# Swapping residues in a nanobody against nucleoside 2-deoxyribosyltransferase

The target is nucleoside 2-deoxyribosyltransferase: MKPTVYLAGPITGTSYDECADWRDQVKMWLAPSIVAYSPLRSKQYLRNETNVKDAYDEFVLSTQRGIYTRDLYDCRTKDLIFVNFLGAQKVSIGTVMEIAWAAAFNKLIVLVMEKEGNIHEHSMLREACPLRAETLEDGLFITKALLLP

The starting nanobody, numbered sequentially like the target: DVQLVESGGGLVHPGGSLRLSCAASGRTSSIKRMGWFRQAPGKDREFVAAIEMSNDDAYYADSVQGRFTISRDNDKNSVYLQMNSLKPEDTAVYYCAALAPKLSSGRSTDTIYWGRGTQVTVSS

Backbone model:
Amino acid sequence: MKPTVYLAGPITGTSYDECADWRDQVKMWLAPSIVAYSPLRSKQYLRNETNVKDAYDEFVLSTQRGIYTRDLYDCRTKDLIFVNFLGAQKVSIGTVMEIAWAAAFNKLIVLVMEKEGNIHEHSMLREACPLRAETLEDGLFITKALLLP
Amino acid sequence: DVQLVESGGGLVHPGGSLRLSCAASGRTSSIKRMGWFRQAPGKDREFVAAIEMSNDDAYYADSVQGRFTISRDNDKNSVYLQMNSLKPEDTAVYYCAALAPKLSSGRSTDTIYWGRGTQVTVSS
Repeated sequence: MKPTVYLAGPITGTSYDECADWRDQVKMWLAPSIVAYSPLRSKQYLRNETNVKDAYDEFVLSTQRGIYTRDLYDCRTKDLIFVNFLGAQKVSIGTVMEIAWAAAFNKLIVLVMEKEGNIHEHSMLREACPLRAETLEDGLFITKALLLP
Repeated sequence: DVQLVESGGGLVHPGGSLRLSCAASGRTSSIKRMGWFRQAPGKDREFVAAIEMSNDDAYYADSVQGRFTISRDNDKNSVYLQMNSLKPEDTAVYYCAALAPKLSSGRSTDTIYWGRGTQVTVSS
């Protein structure tokens, strides 16, 4: 079985393209050896959103309960949680919860975040995410080093 | 920036073959990896094949291994996908993709560039 990675990072308040493009980049870089799971999978109905909302009650996977349920399931079942906070303009409470879940489930966590100045900088995140990088490329190197022989 | 133009899509019967081409222009010397993704109606975009520009190592999704071959020309910024033994399940829009540094400076230096896509239809 190939190793699995969940791609965590802010979605609400960004455009669909902003939050999807880096996830597609990561999928291309990790393929085919590592299977990456996006929280945007099966959500093509969001593809034209320029400002993704907290919830979309007309879509079962994008209700508040649907988002919570699948995001928690992904954090529990994937081998590694890859967190991208680069460029974040506001705190993503959902992503911080996913880090907390990943830590509680004893998952590998790779945190990609600027060296300084990111709005998410916090001592609890530093303790939960000791494997930290400043670029996606370096985070992907760490991810491959953790999951591949 | 990098621009990608796909060609070679079309309609083919099951068991047939097609060859897709992707021409890159712009800042092509910085491209690290090129490849193909595909998207069937109502489905997520999925990885198909990629080639590492530094050493020509090729990578394939399990569903196409042994049937598809990715390659590139020497001296050209073009990548090809030879698709043999095509199945109805291969029907999709195929997108060329390139992983390359973003022009603007910043902490994240790489991004993915996409082509417009080309339709491949496999039907009786």

All structures here are predictions, and every verdict on binding was computed from their interfaces rather than measured.

## Round 1: I112H

I112H ranked far worse than the starting design, the first reference. In the binder's CDR3, Ile112 had rested against the target's helical residues Asp24, Gln25 and Met28. With histidine, no reliable complex was predicted, perhaps because a flat, polar ring was a poor substitute for a compact aliphatic side chain.

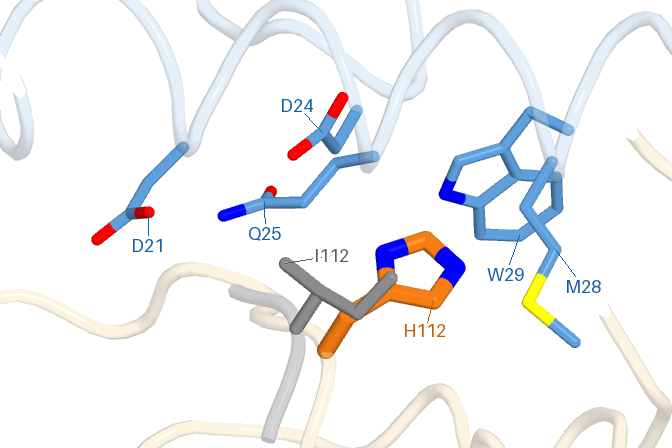
I112H near the target's Asp24, Gln25 and Met28, with the old side chain gray, the new one orange and target residues blue. These views use one predicted model apiece and draw its polar contacts as dashes; some don't hold up in repeat predictions, and the text doesn't count them.

## Round 2: R33I/S108W

The predicted effect of R33I/S108W was strongly negative. Arg33, in the binder's CDR1, had leaned on the target's Met28 and hydrogen-bonded to the backbone of Met28 and Trp29, while Ser108 in CDR3 had no lasting contact. The variant's placement was too uncertain to blame either swap.

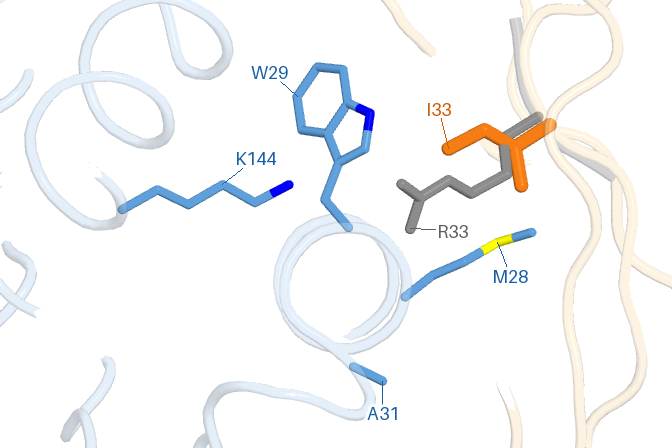
R33I beside the target's Met28, Trp29, Ala31 and Lys144.

## Round 3: R33D/S108I/T111L

R33D/S108I/T111L was computed to be very unfavorable. Aspartate replaced the binder's Arg33, which had sat near the target's like-charged Lys144, and two small CDR3 residues with little or no contact became hydrophobic. No trustworthy pose emerged. A short acid may suit the target's nonpolar Met28 poorly, but that swap was not tested alone.

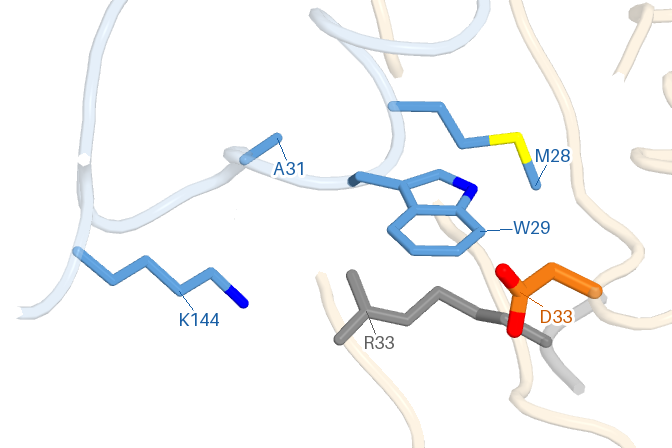
R33D with the target's Met28, Trp29, Ala31 and Lys144.

## Round 4: R33V/R107N

R33V/R107N was predicted to bind much worse, and could not be placed with confidence. The binder's Arg107, in CDR3, had made no consistent contact, so suspicion fell on position 33. Valine, like isoleucine, branches next to the backbone and might fit awkwardly there, though the second swap left this unproven.

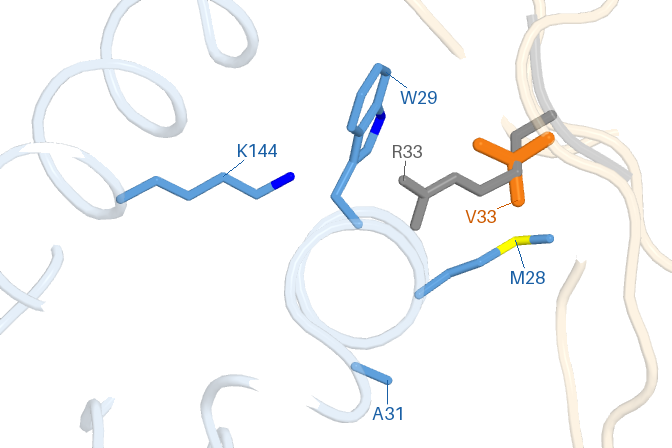
R33V next to the target's Met28, Trp29, Ala31 and Lys144.

## Round 5: S108G

S108G left the ranking essentially unchanged. The binder's serine had stayed clear of the target, and glycine only grazed the target's Glu137, suggesting that the hydroxyl contributed little. The starting design remained the reference.

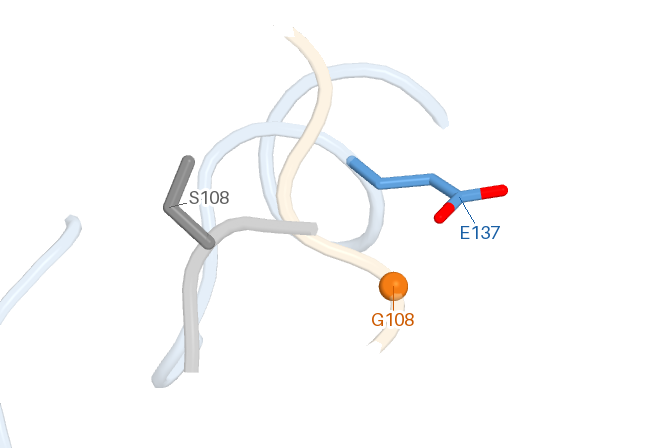
S108G near the target's Glu137, with the old binder laid onto the new pose.

## Round 6: A97W/R107H/I112S

The CDR3 combination A97W/R107H/I112S ranked worse. The binder's Trp97 met the target's Met28 as alanine had, and position 107 still made no regular contact. Ser112, however, merely brushed the target's Gln25, and the binder's Lys32 stopped packing against the target's Trp29. The lost packing at 112 was a plausible cause, though not an isolated one.

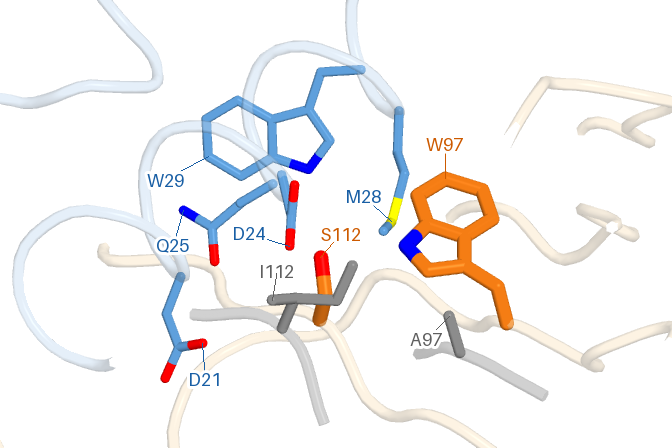
I112S and A97W with the target's Asp21, Asp24, Gln25, Met28 and Trp29.

## Round 7: I112Y

For I112Y, the predicted effect was sharply negative, with no dependable pose. Two different rings and a small polar residue had now fared poorly at binder position 112. The target surface around Asp24 and Gln25 seemed to favor a medium-sized aliphatic group.

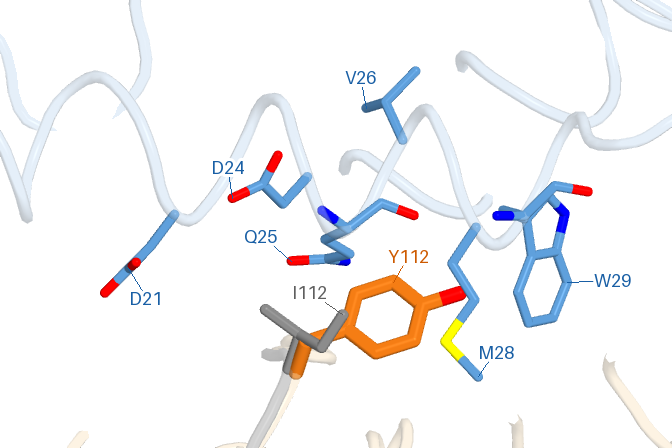
I112Y near the target's Asp24, Gln25 and Met28, with the variant laid onto the earlier design's pose.

## Round 8: Y59H/D110S

Y59H/D110S was predicted to bind better and became the reference. In the binder's CDR2, His59 kept tyrosine's contact with the target's Pro32. In CDR3, Asp110 had made a backbone hydrogen bond to the target's Gln25 while sitting near the like-charged Glu137; serine hydrogen-bonded to Glu137 instead.

The binder's Leu99 also reached the target's Met28, while Ile112 traded Met28 for Asp21. Neither swap could be credited separately.

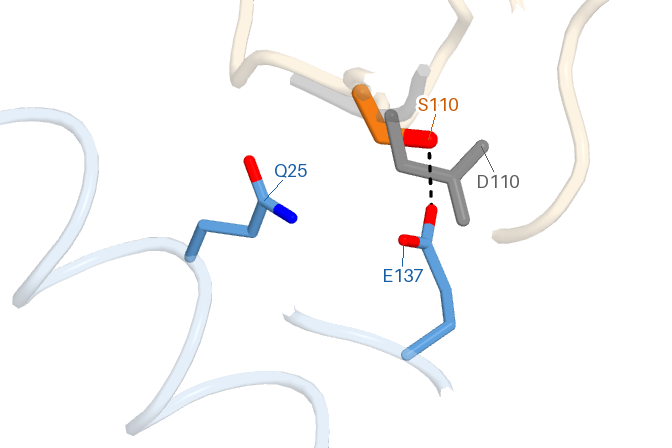
D110S with the target's Gln25 and Glu137.

## Round 9: K32Y

K32Y was computed to be unfavorable. The binder's Lys32, in CDR1, had lain against the target's Trp29 and formed a salt bridge with Glu137. Tyrosine kept neither contact, and packing also vanished between the binder's Arg33 and Trp29, and between its Ile112 and the target's Asp24. Lysine probably suited this spot by offering a carbon chain to the ring and a positive tip to the acid.

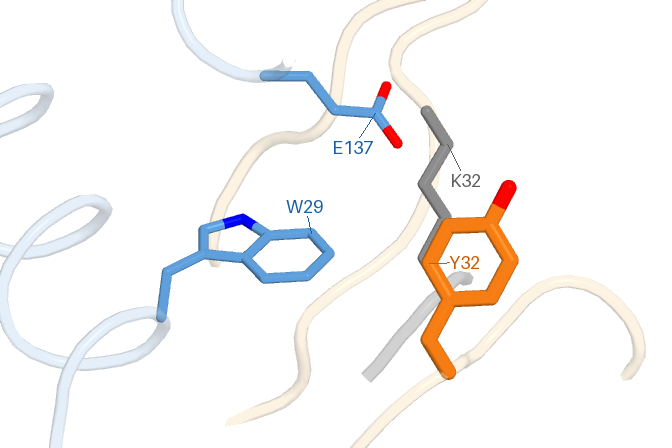
K32Y beside the target's Trp29 and Glu137.

## Round 10: L99I

L99I ranked far better and was carried forward. At this CDR3 position in the binder, leucine and isoleucine both nestled against the target's Gln25, Met28 and Trp29, so the contacts did not explain the gain. Moving the branch closer to the backbone may have improved the fit or steadied the loop.

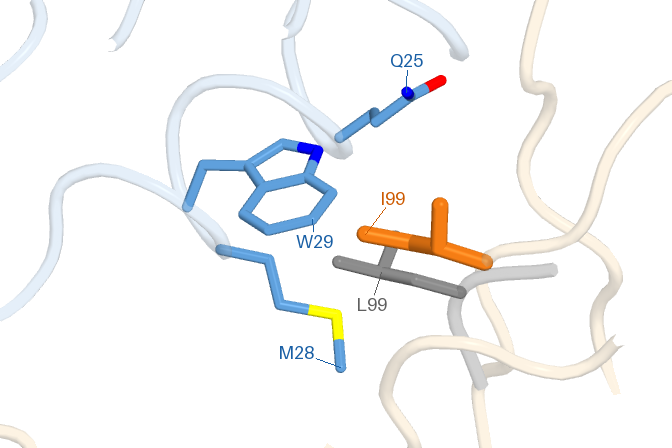
L99I against the target's Gln25, Met28 and Trp29.

## Round 11: S110D

The predicted effect of restoring aspartate with S110D was positive, making this the new reference. The binder's Ser110 had by now been only skimming the target's Gln25 and Glu137. Aspartate brought a like charge back near Glu137, while the binder's Arg33 was no longer close to the target's Lys144. These contacts offered no clear explanation, and the preference at 110 may depend on the surrounding sequence.

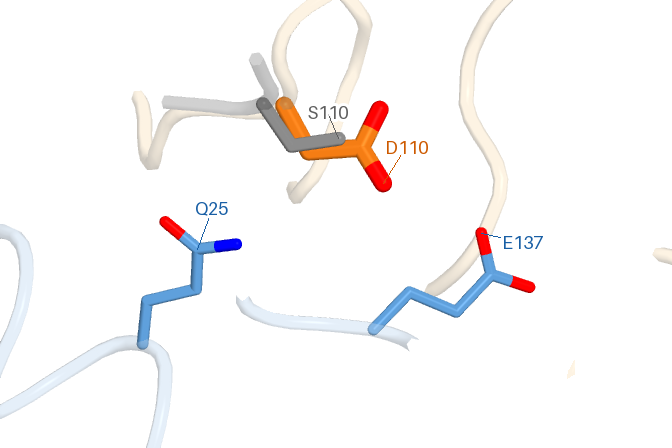
S110D with the target's Gln25 and Glu137.

## Round 12: T111Y

T111Y was predicted to bind far worse. The binder's Thr111 had made glancing contact with the target's Gln25, and tyrosine added only a similarly faint touch on Asp21. So small a contact change did not account for the drop, although the bulky ring might have disturbed CDR3 beside Ile112.

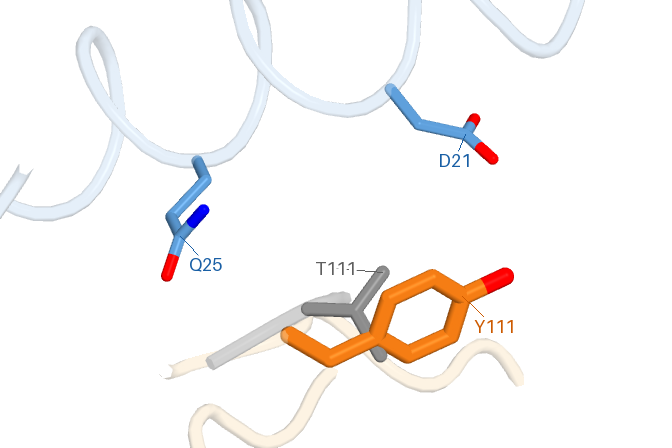
T111Y near the target's Asp21 and Gln25.

## Round 13: E52S

E52S was computed to be roughly neutral and was not kept. Glu52, in the binder's CDR2, had only just reached the target's Trp29, and serine made no persistent contact. The binder's Arg33 also lost its hydrogen bond to the backbone of the target's Met28, hinting that this bond mattered little.

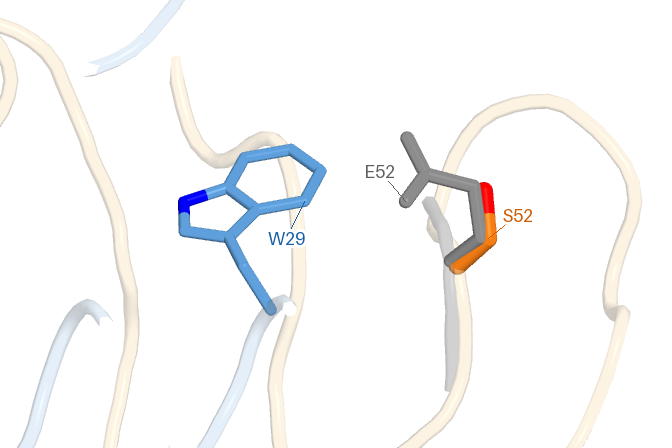
E52S near the target's Trp29.

## Round 14: R33L/H59Y/S108L

R33L/H59Y/S108L ranked better and took over as the reference. The binder's Leu33 gave up arginine's backbone hydrogen bond but still packed against the target's Met28 and Trp29. The restored Tyr59 kept its hold on the target's Pro32, and Leu108 made no stable contact. Elsewhere, the binder's Ala97 regained Met28, and Asp110 recovered its backbone hydrogen bond to the target's Gln25.

Leucine may supply nonpolar reach that isoleucine, valine and aspartate could not. However, the companion swaps and background differed, and none of these three edits was isolated.

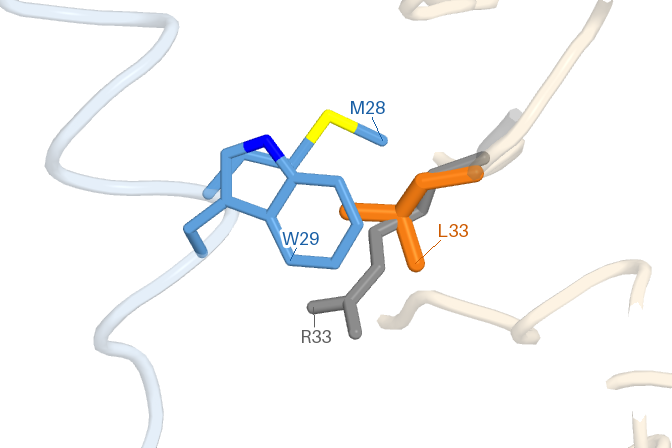
R33L against the target's Met28 and Trp29.

## Round 15: M34F/A50L/A97V

M34F/A50L/A97V was computed to be highly unfavorable, yielding no credible pose. The binder's Ala50 in CDR2 and Ala97 in CDR3 had both pressed against the target's Met28, which Met34 in CDR1 lightly touched. Enlarging all three probably crowded the space around that methionine, though no single swap could be blamed.

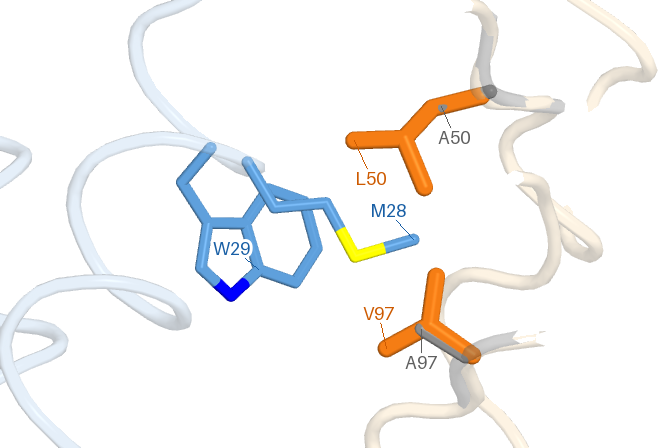
A50L and A97V near the target's Met28 and Trp29, with the variant laid onto the earlier design's pose.

## The resulting design

The best design came from round 14. It differed from the start by R33L/L99I/S108L, ranked far better, and had a confidently predicted interface.

Its sequence: DVQLVESGGGLVHPGGSLRLSCAASGRTSSIKLMGWFRQAPGKDREFVAAIEMSNDDAYYADSVQGRFTISRDNDKNSVYLQMNSLKPEDTAVYYCAAIAPKLSSGRLTDTIYWGRGTQVTVSS

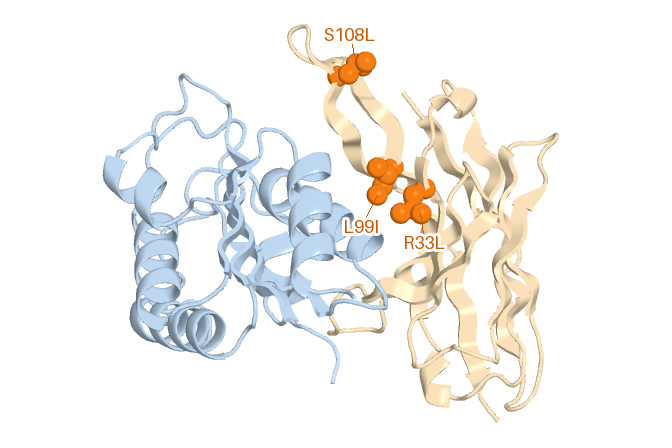
The whole final complex, with the target pale blue, the binder pale orange and side chains that differ from the start as orange spheres.

## What this target wants from a binder

The predictions favor a close, largely nonpolar fit around the target's Met28 and Trp29. Binder residues Leu33 and Ile99 covered both, while Phe37, Phe47, Ala50 and Ala97 surrounded Met28. Isoleucine at 99 has the clearest support, as a single swap with a large predicted gain. Further along the helix, the models favor the binder's Ile112 against Asp21, Asp24 and Gln25, and the long, positive Lys32 against Trp29 and Glu137.

Binder position 59 accommodated either tyrosine or histidine on the target's Pro32, and Asp110 was favored over serine alongside Ile99 despite the nearby negative charge. The framework added polar contacts that were never varied: the binder's Gln39 and Asp44 with the target's Ser42 and Gln44, Asp62 with Lys2, and Trp114 with Asp21.

The predictions argue against tyrosine at binder positions 32 and 111, rings at 112, and enlarging 34, 50 and 97 together. More tentatively, they disfavor serine at 112 and isoleucine, valine or aspartate at 33, all tried only in combinations. Positions 52 and 108 appear to contribute little directly.